# Computed variants of a nanobody against the sigma-70 subunit of an actinomycete RNA polymerase

## The surface and the starting nanobody

The surface covered by this binder is a mostly helical patch of the RNA polymerase subunit sigma-70 from Actinomycetota, in which greasy and aromatic side chains lie beside acidic and small polar ones. Sigma-70 proteins direct bacterial RNA polymerase to promoters. Structures and binding effects alike were computed here; none was measured.

Target sequence: MTPVRRGAHGEGHLTIGAEFDGILAAARAGAPWAFERLYADLAPVVGGYARLQGSQEPEDITSEVFLGVFAGLSSFTGSEQQFRSWIFTIAYRRVTDERRRRSRRPVTMDADLEIVELLGGDAEQDALDLLGERRVHELCAGLSDDQREVILLRVIGDLAVEDVAHIVGKTAGAVKALQRRGLNALRRQLDRVGVSR

Starting nanobody (VHH) sequence: EVQLVESGGGLVQAGGSLGLSCSASGLISSIVITGWYRQAPGKQREFVARIFWFGSIDYADTVKGRFTISRDNAKNTVYLQMNSLKPEDTAVYYCSSMTLPRDRYWGQGTLVTVSS

Structure prediction before any mutation:
């Protein structure tokens, strides 16, 4: 069924690890279980990324990402890190395309809908998962758009600085500066709400 | 190159059930995702449910537990069984399929009206 939506945001890590090469090989050979495993592990992370980036259609973003991945899977070679970079390259493009379409029209719903969607939640998450989602959302509210883009790709996508730089079309130096400023903004936000971890 | 035809829409009372069908023809071996979307008057089209060729299924939160998507590969047909219907489910329901490498196809839509 739908991959679990219980609070993997900010705590979920999309590392398959030692099984990655075998799962990739099985998926290239067309094995349905391997596609299901890739989808189950990664789709919640992609959907969460799209929501935090303000997509109003995160399910469609997720479908389009995995269609692109599955269409190109036979020609992909590389590490799990490079696979994640590829997935988030597609996700970034689709969210950016959606944002561009919206900016050409008057938009009357945006940041508040994003907040409600995350908090309106998908039912009975345990208390720890719910607290984690609320905390990530609150922290992201203090970031500029560029800082949020960089931070989410670094944290949600677990991508290297160089990969983020290629995705967002900036230099590695610019990405490092945005990350530094974004982390400082997050630290100030944590101090303001009284969390010292 | 893929044609999708929905059927099964109609008028039903709240609490009732209705089944939709989406028959595919043409180059159907390329279909990798089939789903249902709906558009209520004055609203944007929204996702309802989808099924991937490898069997995974997703539902929108608003229909989870009430709607069931299924597929009959022998008939090239995807179904949406809608139970416990509410007036808020009133919409034109569209079938959509995605094919490799990146084409998306839509049916003409079928109207579902749920009366109080």
């Amino acid at each position: 069924m739908t991959p679990v939506r219980r609070g993997a945001h900010g705590e979920g890590h999309l590392t398959i690890g030692a099984e990655f090469d075998g799962i990739l090989a099985a998926a290239r050979a067309g094995a349905p279980w391997a596609f299901e495993r890739l989808y189950a592990d990664l789709a919640p992370v992609v959907g969460g990324y799209a929501r935090l980036q303000g997509s109003q259609e995160p399910e469609d973003i997720t479908s389009e990402v995995f269609l692109g991945v599955f269409a190109g899977l036979s020609s992909f070679t590389g590490s799990e890190q490079q696979f994640r970079s590829w997935i988030f390259t597609i996700a970034y493009r689709r969210v950016t395309d959606e944002r561009r379409r919206r900016s050409r029209r008057p938009v009357t719903m945006d940041a508040d809908l994003e907040i409600v969607e995350l908090l309106g939640g998908d039912a009975e998450q345990d208390a720890l998962d719910l607290l984690g989602e609320r905390r990530v959302h609150e922290l992201c509210a203090g970031l500029s758009d560029d800082q949020r883009e960089v931070i989410l790709l670094r944290v949600i996508g677990d991508l290297a600085v160089e990969d983020v730089a290629h995705i967002v079309g900036k230099t590695a130096g610019a990405v490092k500066a945005l990350q530094r400023r974004g982390l400082n903004a997050l630290r100030r936000q944590l101090d303001r709400v009284g969390v010292s971890r | 190159e893929v044609q999708l035809v929905e059927s099964g829409g109609g008028l039903v009372q709240a609490g009732g059930s209705l089944g939709l069908s989406c028959s595919a023809s043409g180059l159907i071996s390329s279909i990798v995702i089939t789903g249902w979307y709906r558009q209520a008057p004055g609203k944007q089209r929204e996702f309802v449910a989808r099924i991937f060729w490898f069997g995974s299924i997703d539902y929108a939160d608003t229909v989870k537990g009430r709607f069931t998507i299924s597929r009959d590969n022998a008939k090239n047909t995807v179904y949406l069984q809608m139970n416990s219907l509410k007036p808020e489910d009133t919409a034109v329901y569209y079938c959509s399929s995605m094919t490799l490498p990146r084409d998306r196809y839509w049916g003409q839509g079928t109207l579902v009206t749920v009366s109080s």

Residues were numbered sequentially along each chain, not by an antibody scheme. In the starting model, the second binding loop (CDR2) supplied most of the contacts. The binder's Phe54 lay among the target's Pro32, Phe35, Glu36, Tyr39 and Phe70, with Trp53 against Phe35, and Phe52 and Ser56 against Tyr39. Arg50 hydrogen-bonded to Tyr39, Ser63 and the backbone of Glu59, and Asp58 to Tyr39. From CDR1, Val32 touched the target's Leu67 and Ile33 touched Ser63. From CDR3, Met98 and Leu100 met Leu67, while Arg102 sat near the target's like-charged Arg94. In the framework, Tyr37 hydrogen-bonded to Asp60, Phe47 lay against Glu59, and Asp61 formed a salt bridge with Arg5.

## F52Y/S56W/R102S

The first variant changed two CDR2 residues and one in CDR3, and F52Y/S56W/R102S was expected to lower affinity for the target greatly. The starting design remained the running best. Phe52 and Ser56 had both rested on the target's Tyr39, but the variant could not be placed reliably, so its new contacts are unknown. The bulk of Trp56 may have been hard to fit there, though the three replacements were not separated.

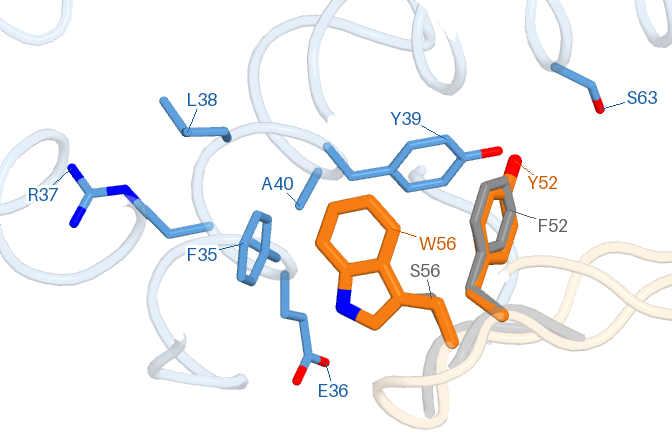
Close-up of F52Y and S56W, with the old side chains gray, the new ones orange and target residues including Phe35, Tyr39 and Ser63 blue; the variant is laid onto the earlier design's pose. These views use one predicted model apiece and draw its polar contacts as dashes; the text goes by what most predictions agree on, which may be fewer bonds.

## F54V/S56I

This variant replaced two CDR2 residues, and for F54V/S56I predicted affinity was much diminished versus the running best, which was kept. Phe54 had touched five target residues, among them Phe35 and Phe70. Valine is greasy too, but smaller and without a ring, so it probably filled that site poorly. No dependable placement was obtained, and the share owed to Ile56 is unknown.

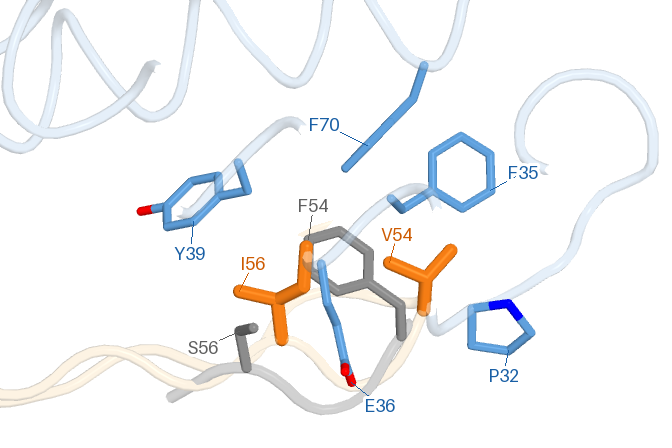
Close-up of F54V and S56I, with the target's Pro32, Phe35, Glu36, Tyr39 and Phe70.

## I33N

A single CDR1 replacement, I33N, was modelled against the running best and came out far worse, so it was not carried forward. Ile33 had lain against the target's Ser63. Asparagine is polar where isoleucine is greasy, which may have been the difficulty, but the model gave no trustworthy contacts for Asn33.

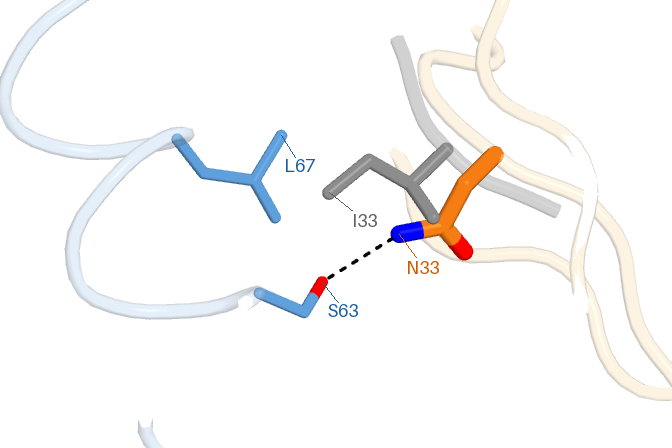
Close-up of I33N, with the target's Ser63 and Leu67.

## F54K

By the computation, F54K in CDR2 appeared to compromise binding severely, and the running best stayed unchanged. Here the replacement stood alone, so the predicted loss belonged to position 54. Lysine put a charged, flexible chain where an aromatic ring had met Phe35, Tyr39 and Phe70 of the target. The neighbouring Glu36 evidently did not compensate, although the variant's own pose was too uncertain to show why.

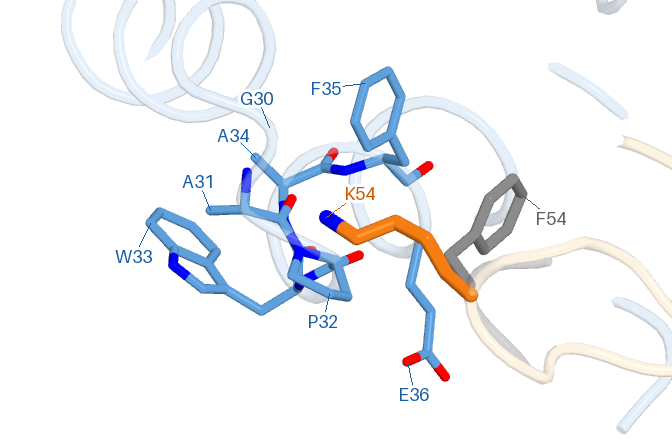
Close-up of F54K, laid onto the earlier design's pose, with target residues including Pro32, Phe35 and Glu36.

## F52T/F54L

In the F52T/F54L variant, which altered two CDR2 aromatics, the binder's predicted hold on the target was far weaker. The running best was retained. Phe52 had covered the target's Tyr39, and Phe54 the wider greasy site. Both replacements removed a ring, a likely reason for the loss, but their effects could not be divided and the new contacts were unresolved.

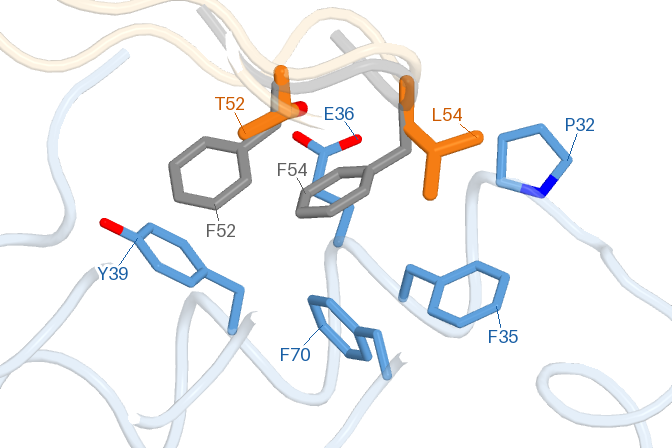
Close-up of F52T and F54L, laid onto the earlier design's pose, with the target's Pro32, Phe35, Glu36, Tyr39 and Phe70.

## I33V/S56A/L100R

One replacement in each binding loop made up I33V/S56A/L100R, which, compared with the running best, was predicted to produce tighter binding. It became the new running best. Val33 came only marginally near the target's Ser63, Ala56 kept the contact with Tyr39, and Arg100 gave up most of what Leu100 had made with Leu67 and Ala71. Met98 moved from Leu67 to Ser63 and Glu64. These contacts did not plainly explain the gain. Arginine's positive charge may have suited an acidic surface, but no variant tested it alone.

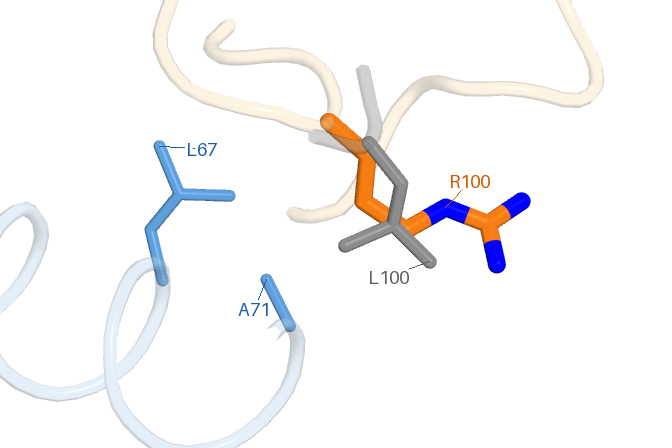
Close-up of L100R, with the target's Leu67 and Ala71.

## D58Y/R102Y

With one replacement in CDR2 and one in CDR3, D58Y/R102Y was expected to lower affinity for the target by a large margin, and the running best stood. Asp58 had hydrogen-bonded to the target's Tyr39, whereas Arg102 had lain against the like-charged Arg94. Tyrosine at 58 was bulkier and uncharged, which may have disturbed a close fit. The variant had no reliable pose, and the two effects remained joined.

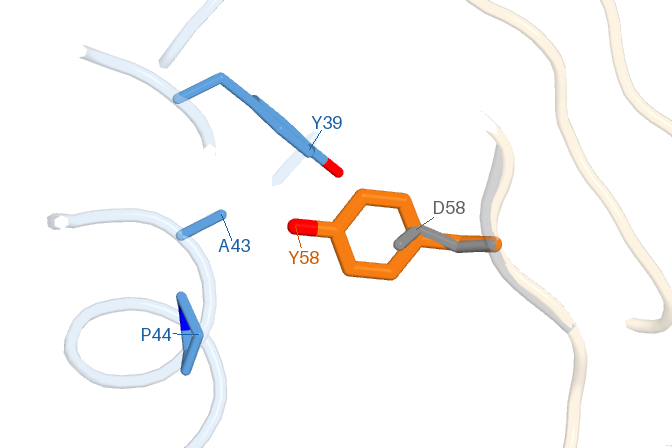
Close-up of D58Y, laid onto the earlier design's pose, with the target's Tyr39, Ala43 and Pro44.

## W53Y/F54Y

Two neighbouring CDR2 aromatics became tyrosine, and for W53Y/F54Y predicted affinity was again much diminished versus the running best, which was kept. Trp53 had lain against the target's Pro32 and Phe35, beside the broader contacts of Phe54. Tyrosine kept a ring at both positions but added a polar hydroxyl, perhaps unwelcome in greasy surroundings. The placement was too uncertain to tell which change mattered.

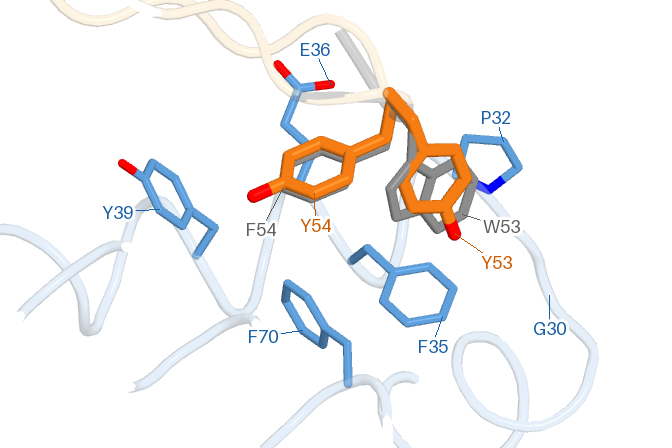
Close-up of W53Y and F54Y, laid onto the earlier design's pose, with target residues including Pro32, Phe35, Tyr39 and Phe70.

## F54T

Modelled alone against the running best, the CDR2 replacement F54T was far worse, and it was dropped. Threonine is small, partly polar and has no ring, so it probably could not replace phenylalanine's contacts with the target's Phe35, Tyr39 and Phe70. Its actual position was not confidently resolved.

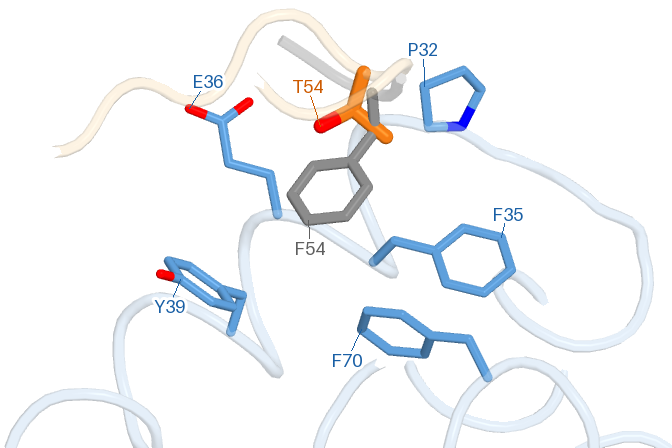
Close-up of F54T, laid onto the earlier design's pose, with the target's Pro32, Phe35, Glu36, Tyr39 and Phe70.

## V32G

By the computation, V32G in CDR1 appeared to boost binding, and it was carried forward as the running best. Val32 had rested on the target's Leu67, and Gly32 all but lost that contact. In exchange, Trp53 gained Leu67 and Phe70, and Phe52 gained Ser63. The smaller residue may have made room for these aromatics to settle closer.

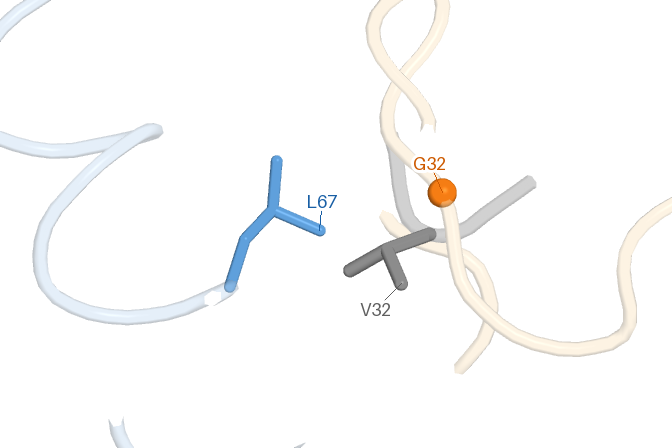
Close-up of V32G, with the target's Leu67.

## F52L/F54Y/A56N

In the F52L/F54Y/A56N variant, with three CDR2 replacements, the predicted hold on the target was far weaker, and the running best was unchanged. Phe52 had by then touched both Tyr39 and Ser63 of the target, and Ala56 still touched Tyr39. The variant lost a ring at 52 and added polarity at 54 and 56, any of which may have hurt. Without a dependable pose, the contributions could not be told apart.

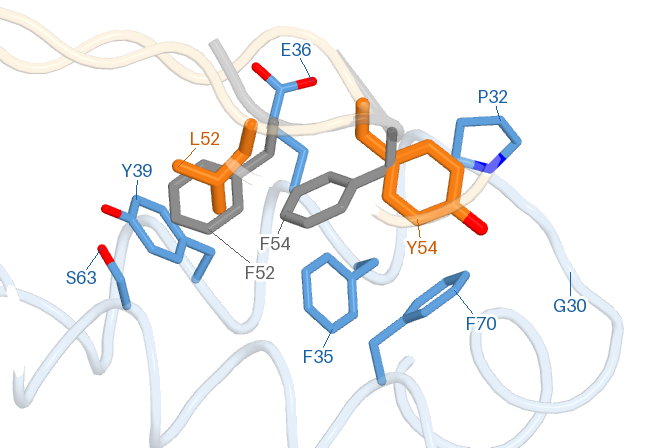
Close-up of F52L and F54Y, with target residues including Phe35, Tyr39, Ser63 and Phe70.

## R50Y

Compared with the running best, R50Y in CDR2 was predicted to produce much looser binding, and it was set aside. Arg50 had hydrogen-bonded to the target's Tyr39, Ser63 and the backbone of Glu59. Tyrosine carries no positive charge to set against the acidic Glu59 and Asp60, a likely part of the loss. The contacts of Tyr50 itself were not resolved.

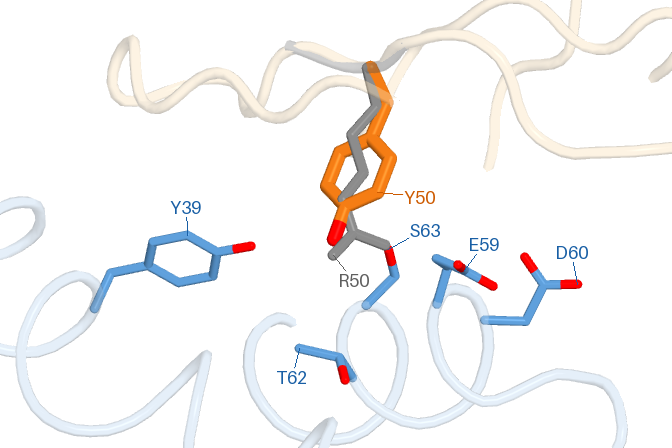
Close-up of R50Y, laid onto the earlier design's pose, with target residues including Tyr39, Glu59, Asp60 and Ser63.

## F52Y/D58E

The CDR2 pair F52Y/D58E was expected to lower affinity for the target, by a plain rather than a large margin, and the running best held. This variant had a readable pose. Tyr52 kept its contacts with the target's Tyr39 and Ser63, while Glu58 kept the hydrogen bond to Tyr39 but not the close packing. Arg50 gained a salt bridge with Asp60 and lost its hydrogen bond to Tyr39. The longer Glu58 may have fitted less well, but the mixed contacts did not settle the matter.

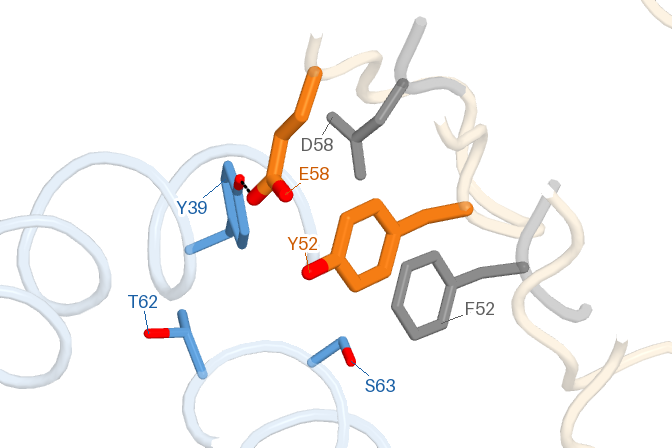
Close-up of F52Y and D58E, with the target's Tyr39, Thr62 and Ser63.

## F52Y/R104T

With F52Y now paired with a CDR3 replacement, predicted affinity for F52Y/R104T was greatly diminished versus the running best, which was kept. Tyr52 held its contacts with the target's Tyr39 and Ser63 and added a hydrogen bond to Ser63. Thr104, however, had no steady partner, whereas Arg104 had formed a salt bridge with Asp60. Losing that charge pair was a probable cause, though R104T was never tested alone.

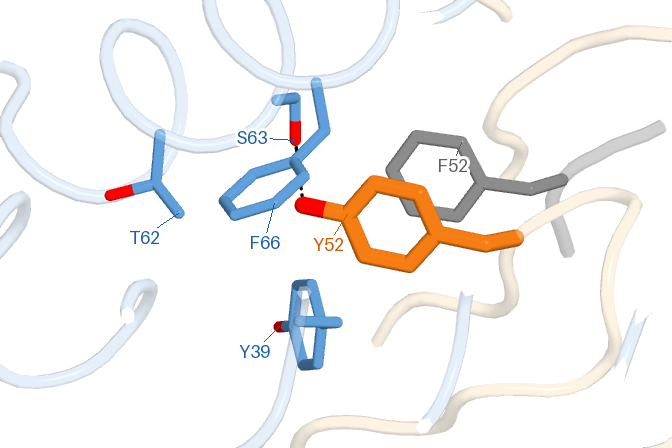
Close-up of F52Y, with the target's Tyr39, Thr62, Ser63 and Phe66.

## R50A/T99K/R102S

One CDR2 and two CDR3 replacements were modelled together, and against the running best R50A/T99K/R102S was far worse; nothing was carried forward. Ala50 could not supply the hydrogen bonds that Arg50 had made. Thr99 had been only marginally near Leu67, while Arg102 had paired with the target's Asp97 despite lying near Arg94 and Arg101. Loss of Arg50 was a likely contributor, but the pose was unreliable and the effects were not separated.

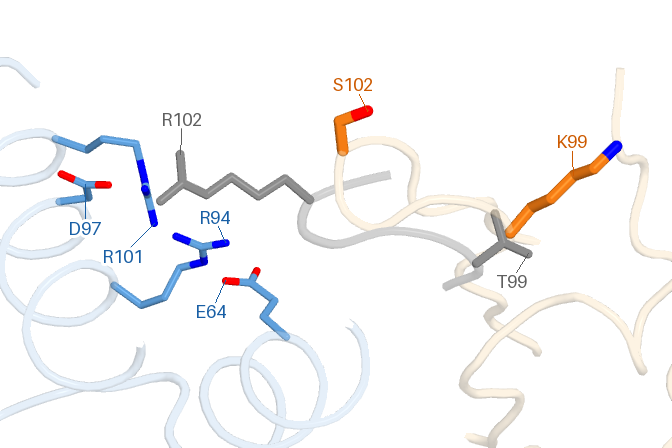
Close-up of T99K and R102S, laid onto the earlier design's pose, with the target's Glu64, Arg94, Asp97 and Arg101.

## S30E/P101S

By the computation, S30E/P101S, with one replacement in CDR1 and one in CDR3, appeared to boost binding, and it became the running best. Residue 30 had no steady target contact before or after. Pro101 had touched the target's Glu64 and Leu67, and Ser101 touched neither. Phe52 gained Leu67, and Arg102 exchanged its salt bridge with Asp97 for contact with Glu64. These shifts may have helped, but they did not show which replacement was responsible.

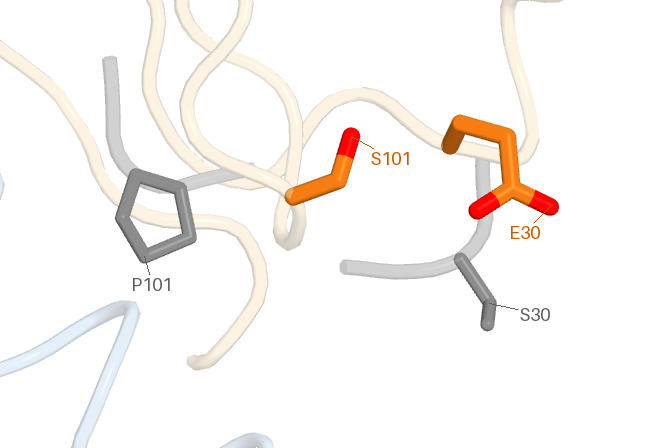
Close-up of S30E and P101S, with the old binder laid onto the new pose and no target residue close enough to be drawn.

## The best design and what the target favored

The S30E/P101S variant was the best design overall, and it also carried I33V, S56A, L100R and V32G. It was predicted to bind far better than the starting nanobody.

Final design sequence: EVQLVESGGGLVQAGGSLGLSCSASGLISEIGVTGWYRQAPGKQREFVARIFWFGAIDYADTVKGRFTISRDNAKNTVYLQMNSLKPEDTAVYYCSSMTRSRDRYWGQGTLVTVSS

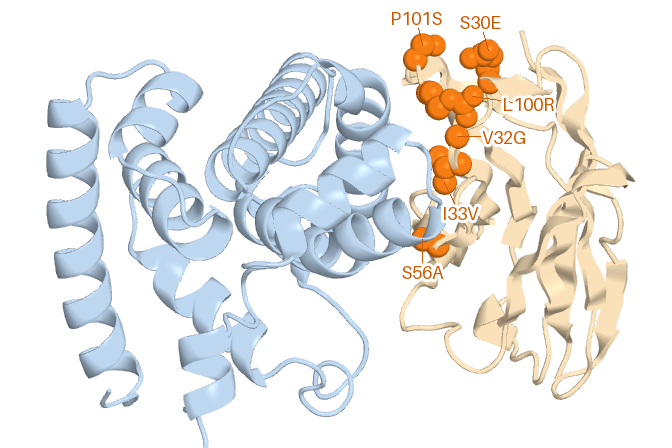
The whole final complex, with the target pale blue, the binder pale orange and the side chains that differ from the start shown as orange spheres.

The predictions favored keeping phenylalanine at 54, against the target's Pro32, Phe35, Glu36, Tyr39 and Phe70. Lysine and threonine each failed there alone, and valine, leucine and tyrosine failed in company, which suggests a need for a ring that is both large and greasy. Phenylalanine at 52 and tryptophan at 53 also appeared worth keeping, although their replacements were never tested singly.

Arginine at 50 was favored beside Glu59 and Asp60, since tyrosine alone was costly. Arginine at 104, paired with Asp60, and aspartate at 58, bonded to Tyr39, were probably useful too, with the doubt that attends combined changes.

Around this core, small residues seemed to serve better than large ones. Glycine at 32 helped by itself. Alanine at 56 belonged to an improved combination, whereas tryptophan, isoleucine and asparagine there appeared only in failed ones. At 33, asparagine alone was costly, while valine was accepted within an improved set. The benefits of Arg100, Glu30 and Ser101 remained shared with their companions. For this target, the predictions therefore favored guarding the CDR2 aromatics and the arginines facing acidic residues, and avoiding polar or shrunken side chains at 54 and added bulk at 56.